The target is an addiction module toxin of the RelE/StbE family, from Gammaproteobacteria incertae sedis.

Target sequence: MAWKIKFSARLKKDFRRIGAQQLLKIKAYLEKVKALDNPRKLGKPLKSRFKGLWRYRVGDYRLVCEIQDQDLIVLVVRVASRKEVYNR

Starting nanobody, numbered sequentially along the chain: QVQLVESGGGLVQAGGSLRLSCAASGRLDDDYLAGWFRQAPGKEREFVAVVRWGGGSTDYAHSVKGRFTISRDNAKNTVYLQMNSLKPEDTAVYYCAVALLDVDSPDGLYWGQGTQVTVSS

Here is the predicted structure of the unmutated complex.
Amino acid sequence: MAWKIKFSARLKKDFRRIGAQQLLKIKAYLEKVKALDNPRKLGKPLKSRFKGLWRYRVGDYRLVCEIQDQDLIVLVVRVASRKEVYNR
Amino acid sequence: QVQLVESGGGLVQAGGSLRLSCAASGRLDDDYLAGWFRQAPGKEREFVAVVRWGGGSTDYAHSVKGRFTISRDNAKNTVYLQMNSLKPEDTAVYYCAVALLDVDSPDGLYWGQGTQVTVSS
């Protein structure tokens, strides 16, 4: 019950670039993730060069996260549109 | 840290109009989003509309485009939702939401208590 959401500082430009509807949906979604006993009940693991990272899908965007079990932190490291080709 | 008070809900006949208001207790600056969600009984809370406090750009859920208009009054620290051509499907508790777009404030999402909107035939 003590999970925390944190954003990588690199996301500051993304928050200015992403549309308002998507940003609000992302915030509301992460509130749901924070409330879970297990943040992995939503989303899916990433593979290949992103192995060890977790992905959530929110509208047109994917949230790439590092789940730090020891500190109970879900660190959002990347916000990418679904048009980006990195899951290949 | 931000308290939100909604008003303007009520009972209205289909085709009618209502205007919702949401007054924020904290100072809102250009890094805030303000918006509305709604939740009908037995359903998940869904997005309705959003406005950027800085610049005033807006966006809407597809189901309400052309019928609902979101606006804000910077001087009154208030966001509004003008709802026209109301349908029974619009019946829900409407929640005001305010989000801070700062990487240092990941928990900066605040909700009002909700205001009931009921649209009867």

All structures and outcomes here are computed predictions, and none is a measurement.

Step 1 mutates binder valine 103 to isoleucine in CDR3. The valine rests against target Phe7, Leu11, Lys12 and Phe15. The variant and the starting design are predicted to bind about the same. Ile103 reaches target Ala9 but leaves Phe15, so the extra methyl group seems to trade one contact for another. The starting design remains the current lead.

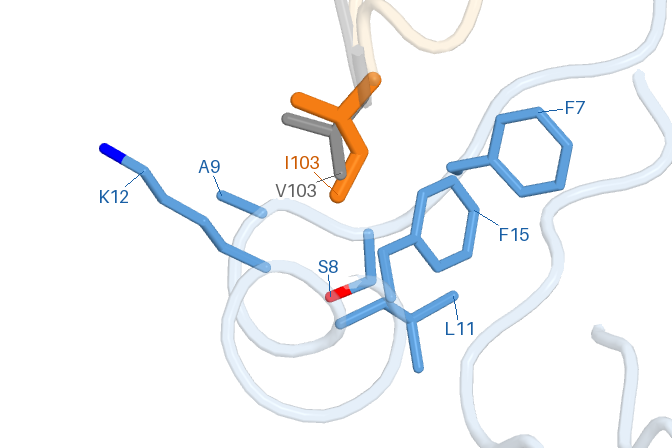
Valine 103 to isoleucine near target Phe7, Ala9 and Phe15, with the old side chain gray, the new one orange and target residues blue. These views use one predicted model apiece and draw its polar contacts as dashes; a bond that most other predictions lack is treated as absent in the text.

Step 2 mutates leucine 100 to phenylalanine and valine 103 to serine. The Leu100 backbone hydrogen-bonds to target Lys27, and Val103 covers the patch around Phe7 and Phe15. The modelled interaction suffers. Phe100 keeps the backbone bond, but Ser103 retains only target Phe7, and binder Ser105 loses its bond to Lys27. A small polar residue probably suits this aromatic patch poorly, though either mutation could contribute.

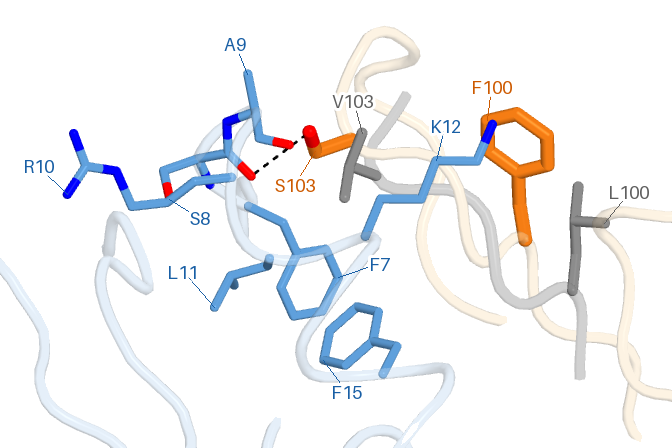
Valine 103 to serine and leucine 100 to phenylalanine, with target Phe7, Lys12 and Phe15.

Step 3 mutates arginine 52 to tryptophan in CDR2 and aspartate 102 to leucine in CDR3. Arg52 hydrogen-bonds to the target's Ile18 backbone and lies against Ala20, while Asp102 grazes Phe7 and Phe15. The pair makes for a far worse predicted binder. The variant cannot be placed reliably on the target, so no contacts are available to explain the loss.

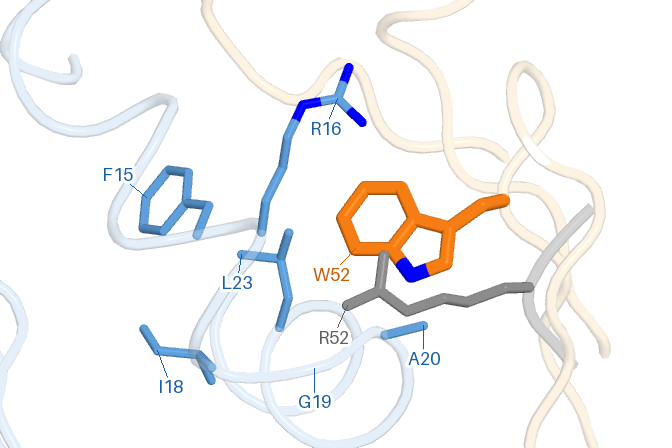
Arginine 52 to tryptophan, with target Ile18, Gly19 and Ala20.

Step 4 mutates valine 50 to proline in CDR2 and aspartate 107 to glutamate in CDR3. Val50 touches target Ala20, Gln21 and Leu24, and Asp107 forms a salt bridge with Lys34. The variant is predicted to bind more weakly than the current lead. Glu107 preserves the bridge, but Pro50 loses target Leu24, and binder Asp59 and Tyr60 lose contacts with Gln21. Proline, lacking a backbone NH, may distort the strand that positions them.

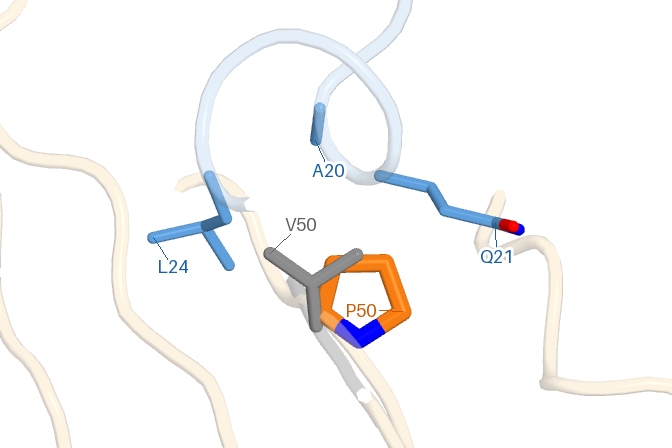
Valine 50 to proline, with target Ala20, Gln21 and Leu24.

Step 5 mutates leucine 101 to valine and aspartate 102 to glutamate. Leu101 leans on target Leu23, and Asp102 sits at the fringe of Phe7 and Phe15. The computed interaction benefits, and this variant becomes the current lead. Val101 only brushes target Leu23 and Lys27, while the Glu102 backbone gains a hydrogen bond to Lys27. The loop may be settling into a better position, but neither mutation can be credited alone.

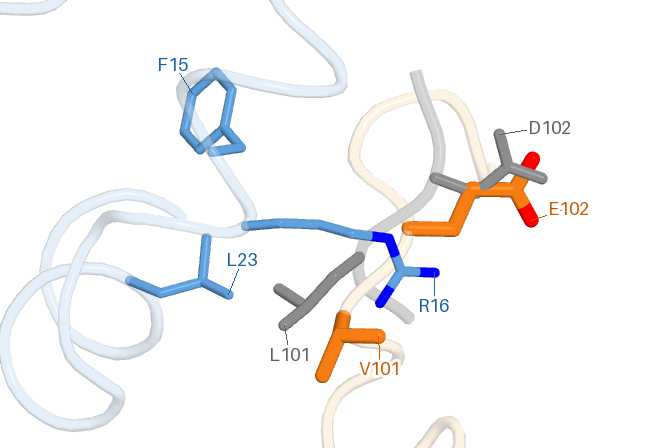
Leucine 101 to valine and aspartate 102 to glutamate, with target Phe15, Arg16 and Leu23.

Step 6 mutates valine 103 to isoleucine in the new lead, where the valine touches target Phe7, Lys12 and Phe15. This makes for a better predicted binder and is carried forward. Ile103 keeps both aromatic rings, leaves Lys12 and reaches target Leu23 and Lys27. The same mutation is neutral in step 1, so the altered neighbours probably aim the larger side chain at a more useful surface.

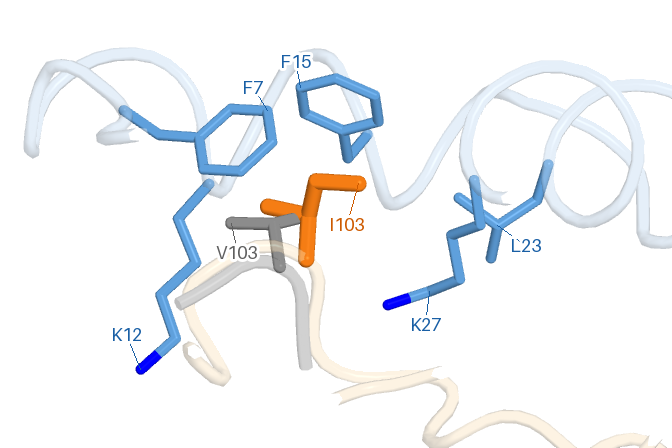
Valine 103 to isoleucine, with target Phe7, Phe15, Leu23 and Lys27.

Step 7 mutates arginine 52 to tyrosine and valine 101 to histidine. Arg52 now rests only on target Ala20, and Val101 skims Leu23 and Lys27. Predicted binding is weaker than for the current lead. Tyr52 and His101 hydrogen-bond to the target backbone at Ala20 and Ile18 respectively, but binder Leu100 and Ile103 lose their hold on Lys27, and framework Phe47 leaves target Leu24. The new bonds apparently do not repay those losses.

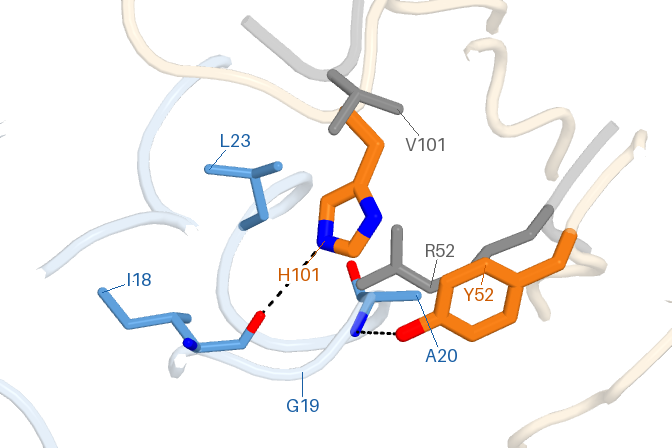
Arginine 52 to tyrosine and valine 101 to histidine, with target Ile18, Ala20 and Leu23.

Step 8 mutates arginine 52 to threonine and, in CDR3, leucine 109 to lysine. Arg52 touches target Ala20, and Leu109 lies along the target helix at Ala28 and Glu31. The predicted interaction suffers badly. No dependable bound arrangement emerges, which leaves the cause unresolved.

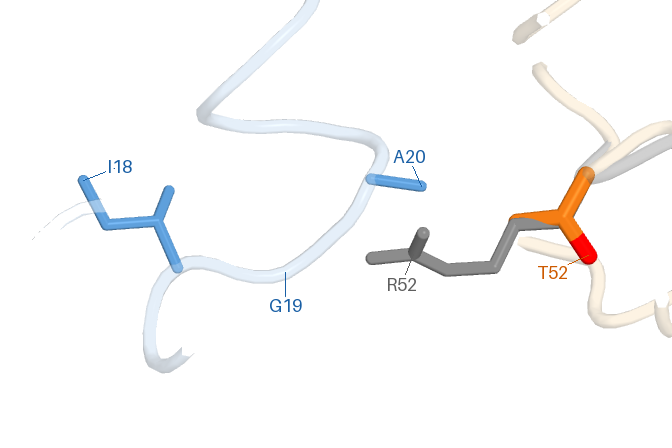
Arginine 52 to threonine, laid onto the earlier design's pose, with target Ile18, Gly19 and Ala20.

Step 9 mutates arginine 52 to aspartate and leucine 100 to tyrosine. The arginine meets target Ala20, and the leucine's backbone bonds to Lys27. Together they make for a far worse binder in the model. Tyr100 keeps the bond, but Asp52 finds no lasting contact, and binder Phe47 loses target Leu24. Replacing a long cation with a short anion is a plausible cause, though it is not isolated.

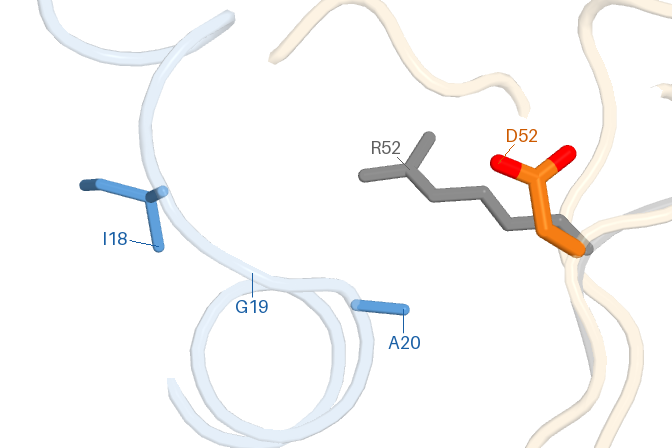
Arginine 52 to aspartate, with target Ile18, Gly19 and Ala20.

Step 10 mutates valine 101 to methionine and proline 106 to phenylalanine, both in CDR3. Val101 hardly reaches target Leu23 and Lys27, and Pro106 has no consistent partner. The variant is expected to bind more weakly than the current lead. Met101 meets target Leu23, and Phe106 spreads over Ile5, Phe7, Leu30, Glu31 and Lys34, yet binder Ala99 and Ile103 come away from Lys27. The added hydrophobic contact may come at the expense of loop shape.

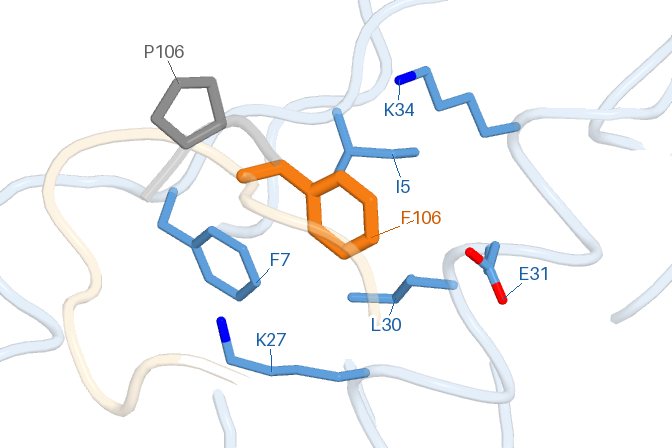
Proline 106 to phenylalanine, with target Ile5, Phe7, Leu30 and Lys34.

Step 11 mutates isoleucine 103 to glycine and leucine 109 to lysine. Ile103 sits among target Phe7, Phe15, Leu23 and Lys27, and Leu109 covers Ala28 and Glu31. The modelled interaction suffers greatly. Gly103 offers only a backbone bond to target Lys27, and Lys109 holds no stable contact. Removing hydrophobic anchors at both sites is the likely reason.

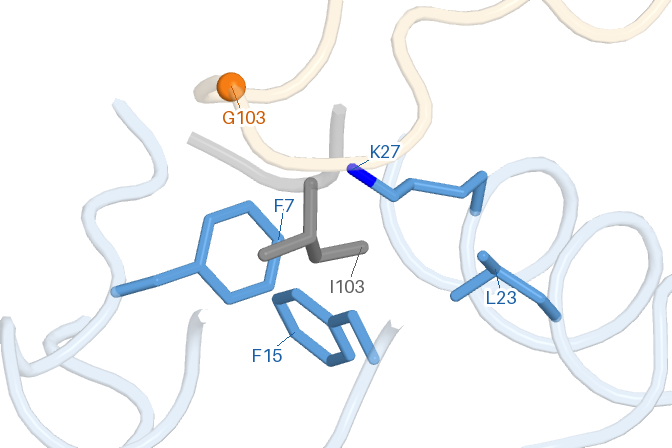
Isoleucine 103 to glycine, with target Phe7, Phe15, Leu23 and Lys27.

Step 12 mutates leucine 100 to histidine and leucine 109 to phenylalanine. Leu100 bonds through its backbone to target Lys27, and Leu109 touches Ala28 and Glu31. The pair makes for a better predicted binder, which becomes the current lead. His100 keeps the bond, Phe109 extends to target Leu24 and Lys27, and binder Glu102 gains a salt bridge with Arg16, although framework Trp111 loses its hydrogen bond to Glu31. The ring's wider coverage of the helix may explain the gain, but the histidine could share in it.

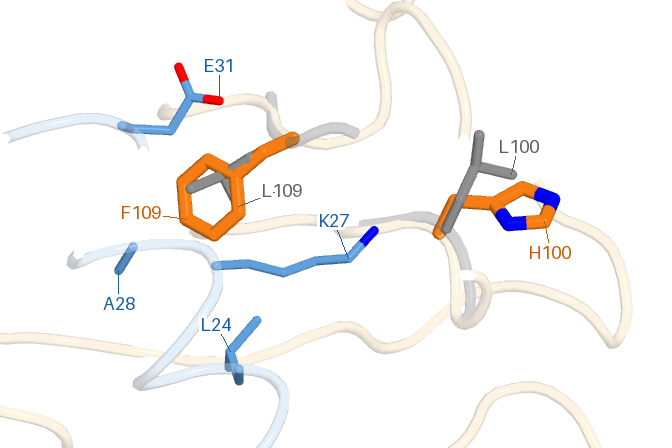
Leucine 109 to phenylalanine and leucine 100 to histidine, with target Leu24, Lys27, Ala28 and Glu31.

Step 13 mutates arginine 52 to phenylalanine, at the contact with target Ala20. The variant is predicted to bind far more weakly than the current lead. Phe52 still touches Ala20, so the contacts do not explain the drop. Since this mutation comes alone, arginine itself appears important, perhaps for its charge or its ability to reach the target backbone.

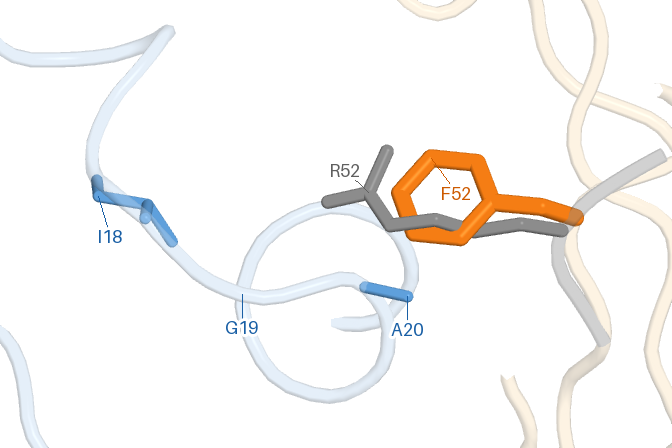
Arginine 52 to phenylalanine, with target Ile18, Gly19 and Ala20.

Step 14 mutates alanine 99 to isoleucine in CDR3. The alanine just grazes target Leu24 and Lys27. The computed interaction suffers severely. Ile99 presses against target Leu23, Leu24 and Lys27, while binder Asp104 loses Phe7. Extra bulk here may wedge the loop away from the target.

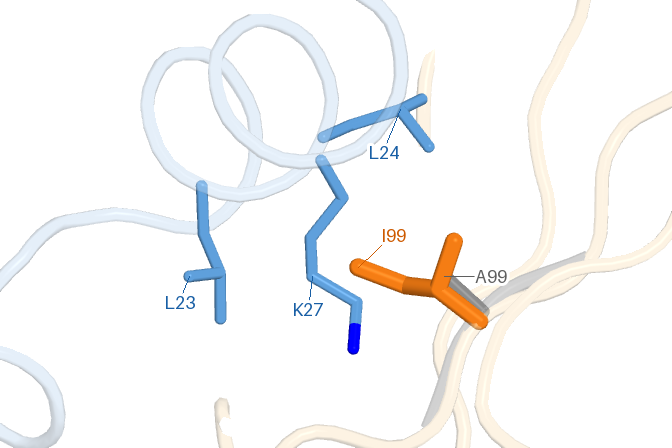
Alanine 99 to isoleucine, with target Leu23, Leu24 and Lys27.

Step 15 mutates arginine 52 to isoleucine and alanine 99 to methionine. Arg52 lies on target Ala20, and Ala99 is in faint contact with Leu24 and Lys27. The result is a far worse predicted binder. Ile52 keeps target Ala20, and Met99 meets Leu23, Leu24 and Lys27. Binder His100 and Glu102 lose their backbone bonds to Lys27, while Ile103 gains one. Crowding at 99 and the missing arginine may both contribute.

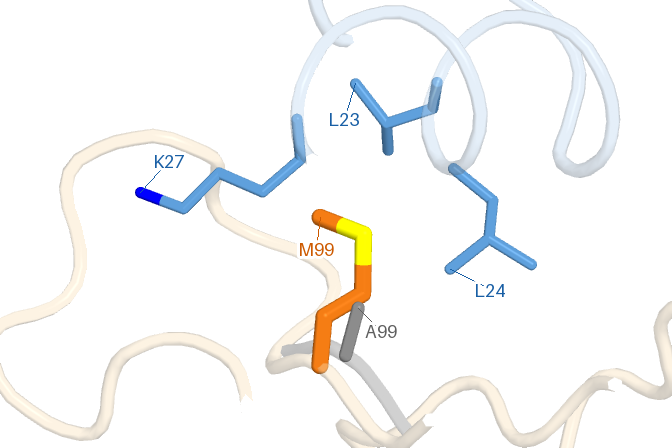
Alanine 99 to methionine, with target Leu23, Leu24 and Lys27.

Step 16 mutates histidine 100 to phenylalanine and aspartate 104 to glycine. The His100 backbone bonds to target Lys27, while Asp104 touches Phe7 and forms a salt bridge with Lys12. Predicted binding is weaker than for the current lead. Phe100 retains the bond, but Gly104 loses the bridge and scarcely reaches target Phe7. The lost charge pair and a looser loop are plausible causes, though Phe100 cannot be excluded.

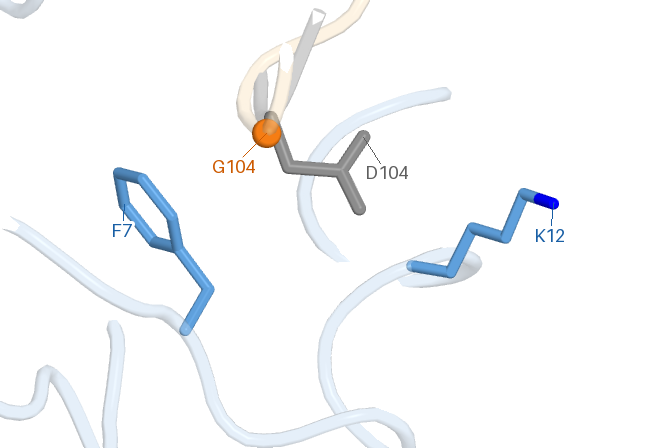
Aspartate 104 to glycine, with target Phe7 and Lys12.

The best design overall comes from step 12 and carries His100, Val101, Glu102, Ile103 and Phe109. It is predicted to bind far better than the start, with a confidently modelled interface.

Final sequence: QVQLVESGGGLVQAGGSLRLSCAASGRLDDDYLAGWFRQAPGKEREFVAVVRWGGGSTDYAHSVKGRFTISRDNAKNTVYLQMNSLKPEDTAVYYCAVAHVEIDSPDGFYWGQGTQVTVSS

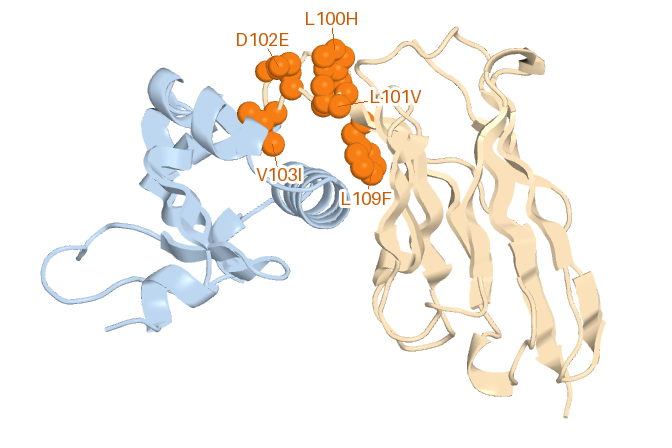
The final complex, with the target pale blue, the binder pale orange and side chains that differ from the start as orange spheres.

The predictions favor a binder that covers the target helix from Ala20 to Lys32. Binder Leu33, Phe37, Phe47, Val50 and Trp111 supply a hydrophobic bed, Asp59 and Tyr60 hydrogen-bond to target Gln21, and binder Glu44 pairs with Lys32. In CDR3, they favor isoleucine at 103 against target Phe7 and Phe15, when preceded by Val101 and Glu102, and phenylalanine at 109 along the helix, tested only together with His100. The backbones of binder residues 100, 102 and 108 hold target Lys27, while acidic side chains at 102 and 104 pair with target Arg16 and Lys12.

They also favor keeping arginine at binder position 52 and a small residue at 99. Judging from paired mutations, the changes to avoid are proline at 50, serine or glycine at 103, glycine at 104 and lysine at 109, as well as bulky additions that gain contact while pulling the loop off target Lys27.